# Mutating a nanobody against a HicA family toxin

The target is a type II toxin-antitoxin system HicA family toxin from Alphaproteobacteria.

Target sequence: MPSRVQFLREIRALARARSLFVKVDTKKGKGSHFRVRVGQRVTTIPEKLSPLMTRIIRKQLGLD

Starting nanobody, numbered sequentially along the chain: QVQLQESGGGLVQPGGSLRLSCAASGFTISDPNMSWVRQAPEKGLEWVSTILAFSNETYYKDSVKGRFTVSRDNAKNTLYLQMNSLKPEDAAQYYCARLLYFIPGGTTDGIELRGQGTQVTVSS

Predicted starting complex, target first:
Amino acid sequence: MPSRVQFLREIRALARARSLFVKVDTKKGKGSHFRVRVGQRVTTIPEKLSPLMTRIIRKQLGLD
Amino acid sequence: QVQLQESGGGLVQPGGSLRLSCAASGFTISDPNMSWVRQAPEKGLEWVSTILAFSNETYYKDSVKGRFTVSRDNAKNTLYLQMNSLKPEDAAQYYCARLLYFIPGGTTDGIELRGQGTQVTVSS
Repeated sequence: MPSRVQFLREIRALARARSLFVKVDTKKGKGSHFRVRVGQRVTTIPEKLSPLMTRIIRKQLGLD
Repeated sequence: QVQLQESGGGLVQPGGSLRLSCAASGFTISDPNMSWVRQAPEKGLEWVSTILAFSNETYYKDSVKGRFTVSRDNAKNTLYLQMNSLKPEDAAQYYCARLLYFIPGGTTDGIELRGQGTQVTVSS
């Protein structure tokens, strides 16, 4: 399973190939999720990832 | 079967409160981004609120911010909209929606699935 850091690297590469801007907001305290925007689309990336979650997130961001 | 079923609508006076419920079946409510949208007579579909996948991060239409709260109960696989300080302009058929994608500022174009809706009526 990729780490969250490795998954973000993949997201940035996929977005770059599509000329889309990526913004990542990290949050401390309650919940260990990152908020990610690719182009106009926004979702979250949880601290621990599963294969299903990575597929869902790619689809939500238009990177599938 | 993948379904969403809204409930909890009704008639309230201005300033009143309602809690809408949306029971999901056939999928896990926390996996997609979920929204509440509404449609008033003679108007198009209007975005109200969204809760993001895998989190409790939320977004609200400016006019409902501070009055409405979206949440979900993963154990019951149910989405909620707590509506306080209701105004006549909030009267509408309310739908919960599973989103294919979400764009901040709200959009109804990313709706993948919604229920039959529940009616909210506000009258003095």

All structures and binding outcomes here are computational predictions, and none has been measured.

Trial 1. Mutating the nanobody's tyrosine 101 to glycine, in CDR3, has a negative predicted effect. In the starting design, which remains the reference, the tyrosine lies against target Arg41. Glycine has no side chain to offer there, a likely cost, though the variant cannot be placed on the target with confidence.

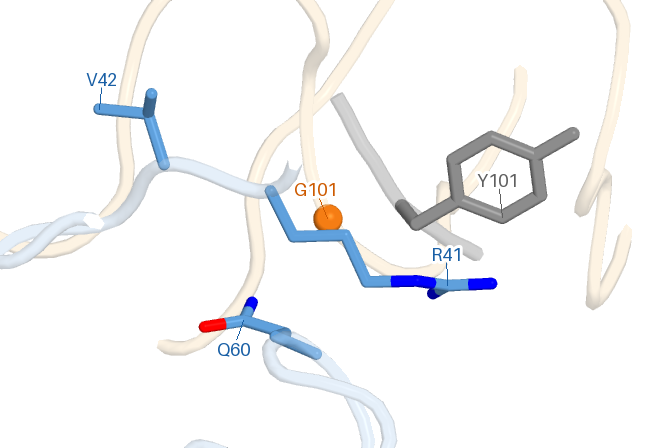
Tyrosine 101 to glycine, with the old side chain in gray, the new residue in orange, and target Arg41, Val42 and Gln60 in blue. Only one of the repeated predictions is pictured each time, with dashes for its possible hydrogen bonds; the text goes by what most predictions agree on, which may be fewer bonds.

Trial 2. Aspartate 31 to isoleucine in CDR1 comes with leucine 52 to histidine and alanine 53 to leucine in CDR2. The predicted effect is strongly negative. In the reference, binder Asp31 meets target Ile56 and Gln60, binder Leu52 rests on target Thr43 and Thr44, and binder Ala53 makes a backbone hydrogen bond to Thr44. The variant has no reliable binding geometry, and no single mutation can be blamed.

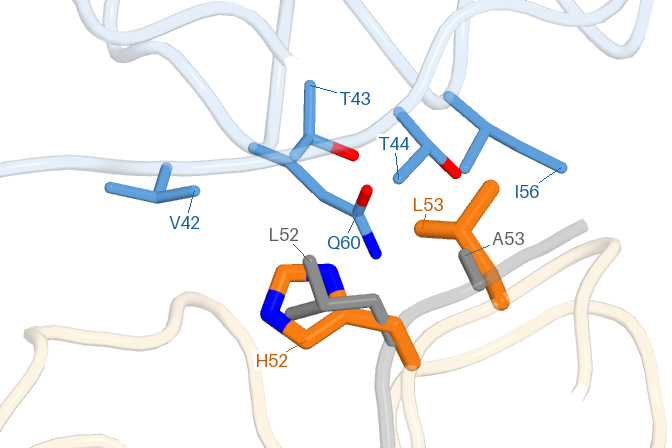
Leucine 52 to histidine and alanine 53 to leucine, with target Val42, Thr43, Thr44, Ile56 and Gln60.

Trial 3. For serine 55 to threonine, in CDR2, the predicted effect is strongly negative. The serine sits against target His33 and Thr44. Threonine keeps the hydroxyl but adds a methyl group close to the backbone. That branch may be awkward here, although the modelled complex is too uncertain to show how.

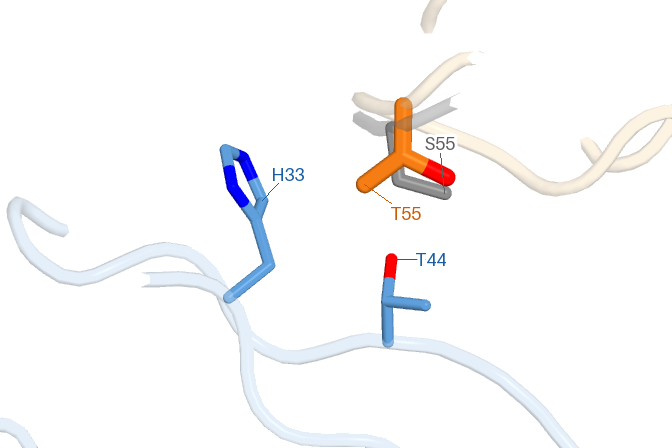
Serine 55 to threonine, beside target His33 and Thr44.

Trial 4. Changing proline 32 to tyrosine, in CDR1, has a positive predicted effect. Proline only grazes target Gln60, whereas tyrosine settles against Ile56 on a target helix. Covering this hydrophobic side chain may help, as may freeing the loop from proline's backbone constraint. This variant becomes the reference.

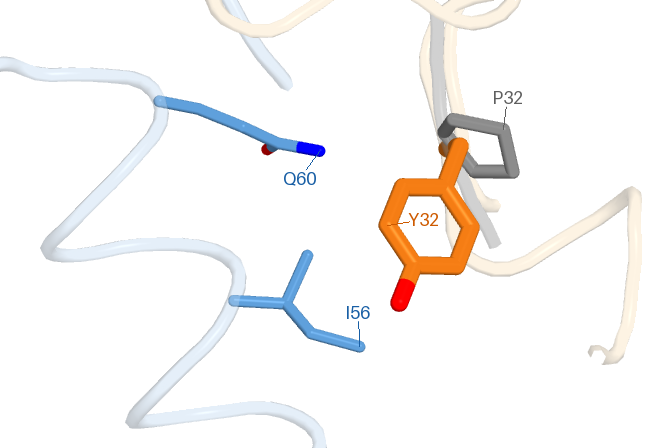
Proline 32 to tyrosine, with target Ile56 and Gln60.

Trial 5. Alanine 53 to arginine has a large negative predicted effect. The alanine's backbone hydrogen bond to Thr44 holds it close to a target strand, where a long, charged side chain probably lacks room. No dependable pose emerges for the variant, so crowding remains an inference.

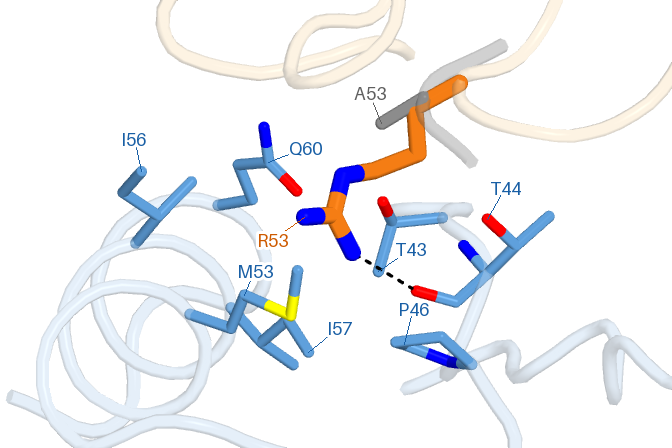
Alanine 53 to arginine, with target residues including Thr44, Pro46, Met53 and Ile57.

Trial 6. The predicted effect of phenylalanine 102 to aspartate, in CDR3, is strongly negative. The phenylalanine pairs with target Val42 through a hydrogen bond between their backbones. Aspartate could in principle make the same bond, yet its variant finds no convincing placement. A small, charged side chain may be a poor support for this stretch of the loop.

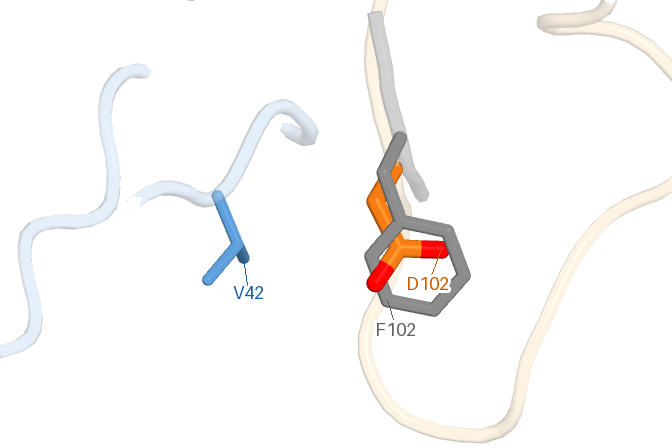
Phenylalanine 102 to aspartate, next to target Val42.

Trial 7. Serine 55 to threonine returns, now in the nanobody carrying Tyr32, and the predicted effect is negative. Here serine touches target His33, while threonine touches Thr44 as well. Elsewhere, binder Pro104 picks up target Arg37, and binder Glu57 stops leaning on target His33. Threonine thus falls short in both backgrounds, perhaps because its branch disturbs the local fit.

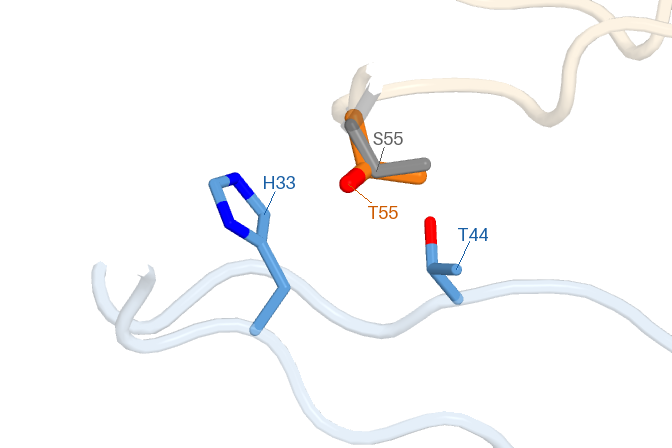
Serine 55 to threonine, shown with target His33 and Thr44.

Trial 8. With asparagine 33 to histidine, in CDR1, the predicted effect is strongly positive. Histidine preserves asparagine's hydrogen bond to the backbone of target Val42, adds a hydrogen bond to target Thr43, and fits against Thr43 and Gln60. Its flat, polar ring seems to supply both bonding and packing. Meanwhile, binder Phe54 gains contact with target Ile56 as binder Tyr32 loses it. The mutation joins the reference.

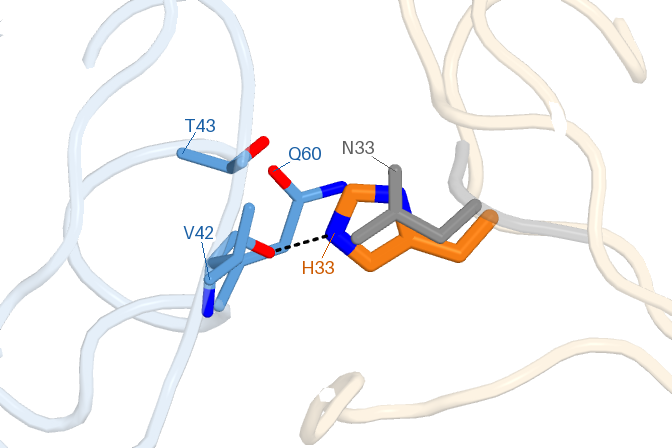
Asparagine 33 to histidine, with target Val42, Thr43 and Gln60.

Trial 9. Tyrosine 59 to aspartate, in CDR2, is about neutral in its predicted effect. The tyrosine only brushes target Arg35 and Val42, and aspartate makes no lasting contact. Binder Ile103 also loses touch with target Arg41. Position 59 appears peripheral, and the reference keeps its tyrosine.

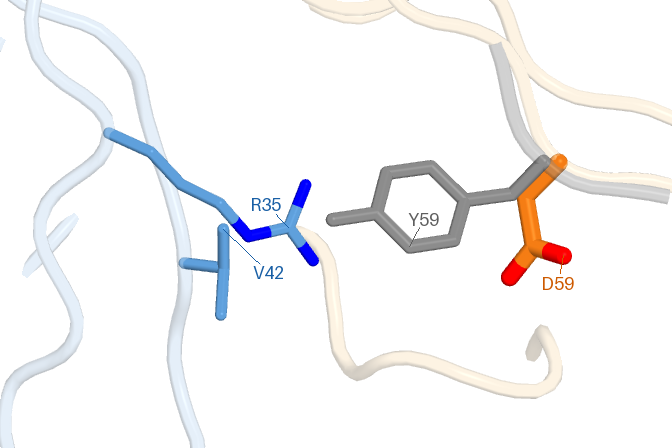
Tyrosine 59 to aspartate, with target Arg35 and Val42.

Trial 10. Switching tyrosine 32 to arginine leaves the prediction essentially unchanged. In this reference the tyrosine merely skims target Ile56 and Gln60, while arginine lies against Ile56, plausibly using the hydrocarbon part of its side chain. An aromatic ring seems unnecessary here, but with no clear gain the mutation is not kept.

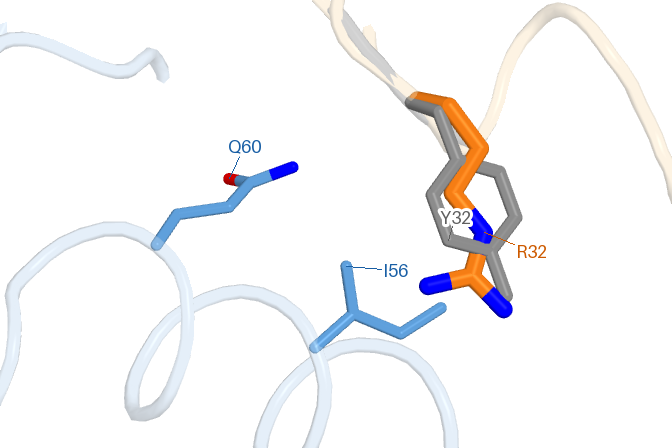
Tyrosine 32 to arginine, near target Ile56 and Gln60.

Trial 11. Phenylalanine 102 to methionine has a negative predicted effect. The backbone bond to target Val42 survives, and both the methionine and binder Leu52 gain packing against that valine. However, binder His33 loses its hydrogen bond to target Thr43, and binder Ile103 leaves target Arg41. The rigid phenyl ring may organize its surroundings better than a flexible chain does.

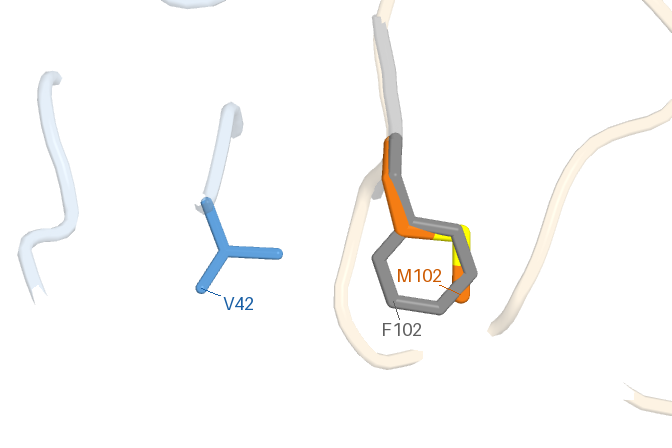
Phenylalanine 102 to methionine, beside target Val42.

Trial 12. For tyrosine 101 to glutamate, the predicted effect is negative. Glutamate stays against target Arg41 and even forms a salt bridge with it, while binder Ile103 loses its contact with that arginine. Opposite charges must shed water to pair, which can cancel the benefit. Together with the glycine result, this suggests that tyrosine's broad ring is what suits the site.

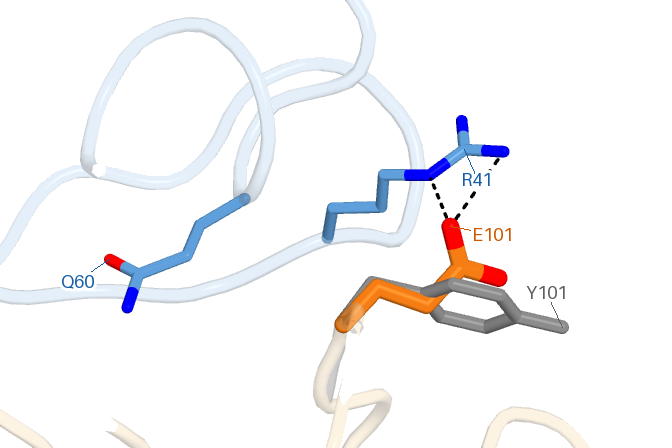
Tyrosine 101 to glutamate, with target Arg41 and Gln60.

Trial 13. Aspartate 31 to isoleucine, leucine 52 to alanine and leucine 100 to glycine together have a roughly neutral predicted effect. Binder Ile31 stays on target Ile56 and adds a backbone hydrogen bond to Gln60. Binder Ala52 no longer reaches target Thr44, and Gly100, in CDR3, keeps little of leucine's contact with target Lys59. Elsewhere, new packing, including binder Tyr101 on target Gln60, accompanies lost hydrogen bonds to target Thr43 and Thr44. Gains and losses may cancel, and the reference stands.

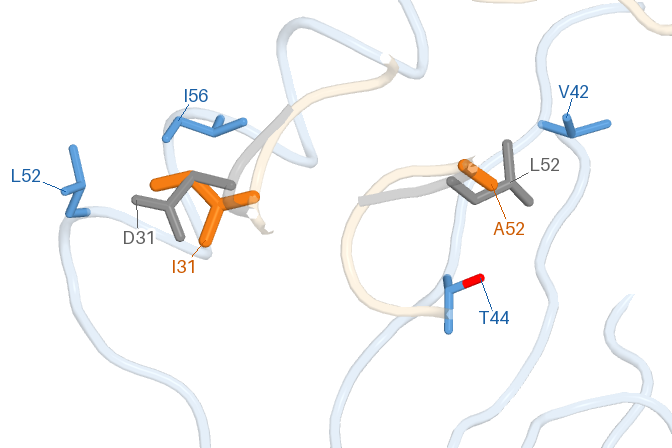
Aspartate 31 to isoleucine and leucine 52 to alanine in the binder, with target Val42, Thr44, Leu52 and Ile56.

Trial 14. Aspartate 31 to phenylalanine is combined with asparagine 56 to glycine in CDR2 and glutamate 112 to aspartate in CDR3. The predicted effect is positive. Where aspartate touches only target Ile56, phenylalanine spreads over the hydrophobic helix surface of target Leu52, Met53 and Ile56 and makes a backbone hydrogen bond to Gln60. The other mutated positions have no steady contact before or after. Among other shifts, binder Ser55 gains a backbone hydrogen bond to target Thr44, while binder Glu57 loses its hydrogen bond to target His33. Hydrophobic coverage is a plausible explanation, but the trial does not isolate it. All three mutations enter the reference.

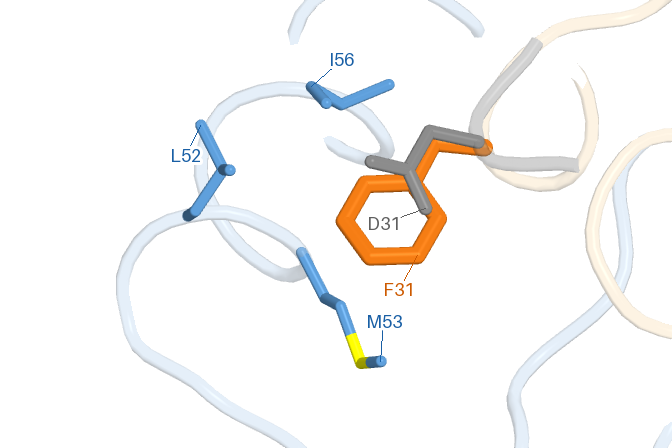
Aspartate 31 to phenylalanine, with target Leu52, Met53 and Ile56.

Trial 15. Histidine 33 to isoleucine, phenylalanine 54 to glutamine and phenylalanine 102 to isoleucine have a strongly negative predicted effect as a group. In the reference, binder His33 and Phe102 bond to the backbone of target Val42, and binder Phe54 nestles among target Pro46, Met53 and Ile57. Isoleucine's side chain cannot hydrogen bond, and glutamine is polar for such a greasy patch. Any of the mutations could contribute, and there is no trustworthy pose to consult.

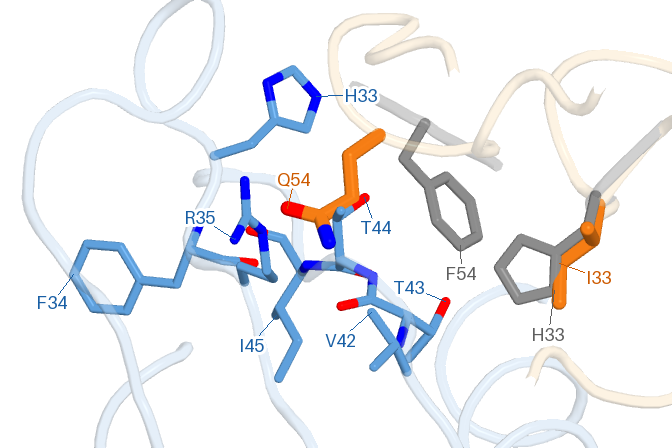
Phenylalanine 54 to glutamine and histidine 33 to isoleucine, overlaid on the reference pose, with target residues including His33, Val42, Thr43 and Thr44.

Trial 16. The predicted effect of alanine 53 to valine is negative. The backbone hydrogen bond to target Thr44 persists, binder Leu52 gains contact with that threonine, and binder Tyr32 slips off target Ile56. These shifts do not clearly explain the result, but like the arginine variant it suggests a preference for a small residue.

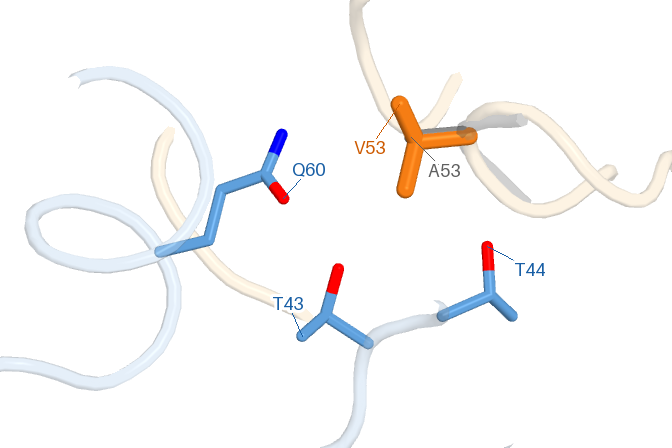
Alanine 53 to valine, with target Thr43, Thr44 and Gln60.

Trial 17. Phenylalanine 31 to leucine makes little predicted difference. Leucine retains the packing against target Met53 and Ile56 and the backbone bond to Gln60, giving up only target Leu52. That outer contact appears dispensable, and the reference stays as it is.

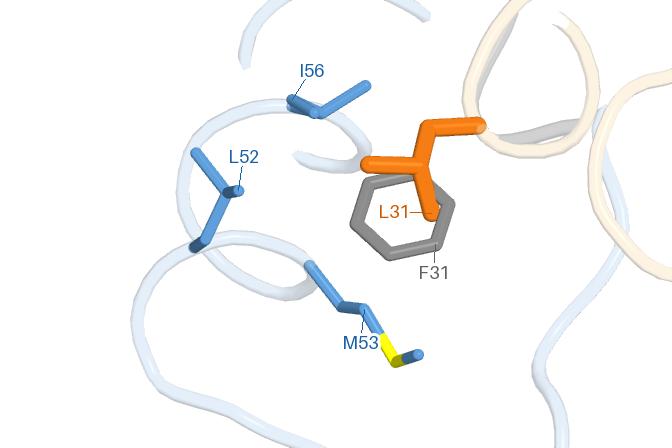
Phenylalanine 31 to leucine, beside target Leu52, Met53 and Ile56.

The best design overall is the reference from trial 14, which ranks far above the start in predicted binding and has a confidently modelled interface. It differs from the start by carrying Phe31, Tyr32, His33, Gly56 and Asp112.

Final sequence: QVQLQESGGGLVQPGGSLRLSCAASGFTISFYHMSWVRQAPEKGLEWVSTILAFSGETYYKDSVKGRFTVSRDNAKNTLYLQMNSLKPEDAAQYYCARLLYFIPGGTTDGIDLRGQGTQVTVSS

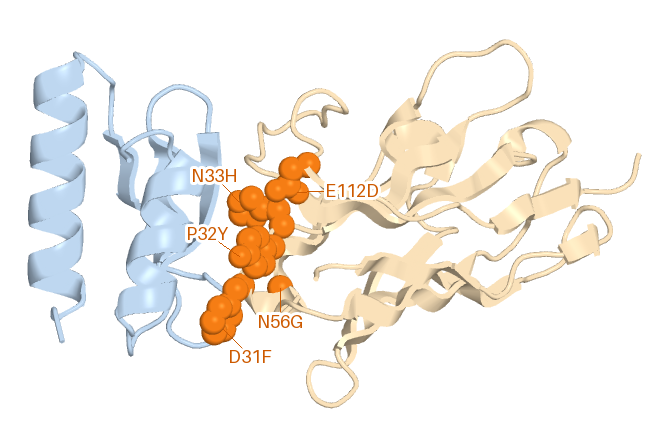
The whole final complex, with the target in pale blue, the nanobody in pale orange, and side chains that differ from the start as orange spheres.

Against this target, the predictions favor a binder that covers the hydrophobic helix face while hydrogen bonding to the strand from Val42 to Thr44. On the helix side, that means phenylalanine or leucine at binder position 31, with binder Phe54 against target Pro46, Met53 and Ile57, although Phe54 is never varied alone. At binder position 32, tyrosine beats proline, and arginine later does about as well as tyrosine. Along the strand, the favored binder residues are histidine at 33 for bonding and packing, a small alanine at 53, an unbranched serine at 55, and aromatic rings at 101 and 102. Binder Glu57 adds a salt bridge to target Arg35, whose worth is untested.

The predictions argue against extra bulk at binder position 53, threonine at 55, and trading the CDR3 rings for smaller, charged or flexible residues. They also give reason to judge any new contact alongside what is lost around it, since added packing or even a new salt bridge can come with weaker predicted binding.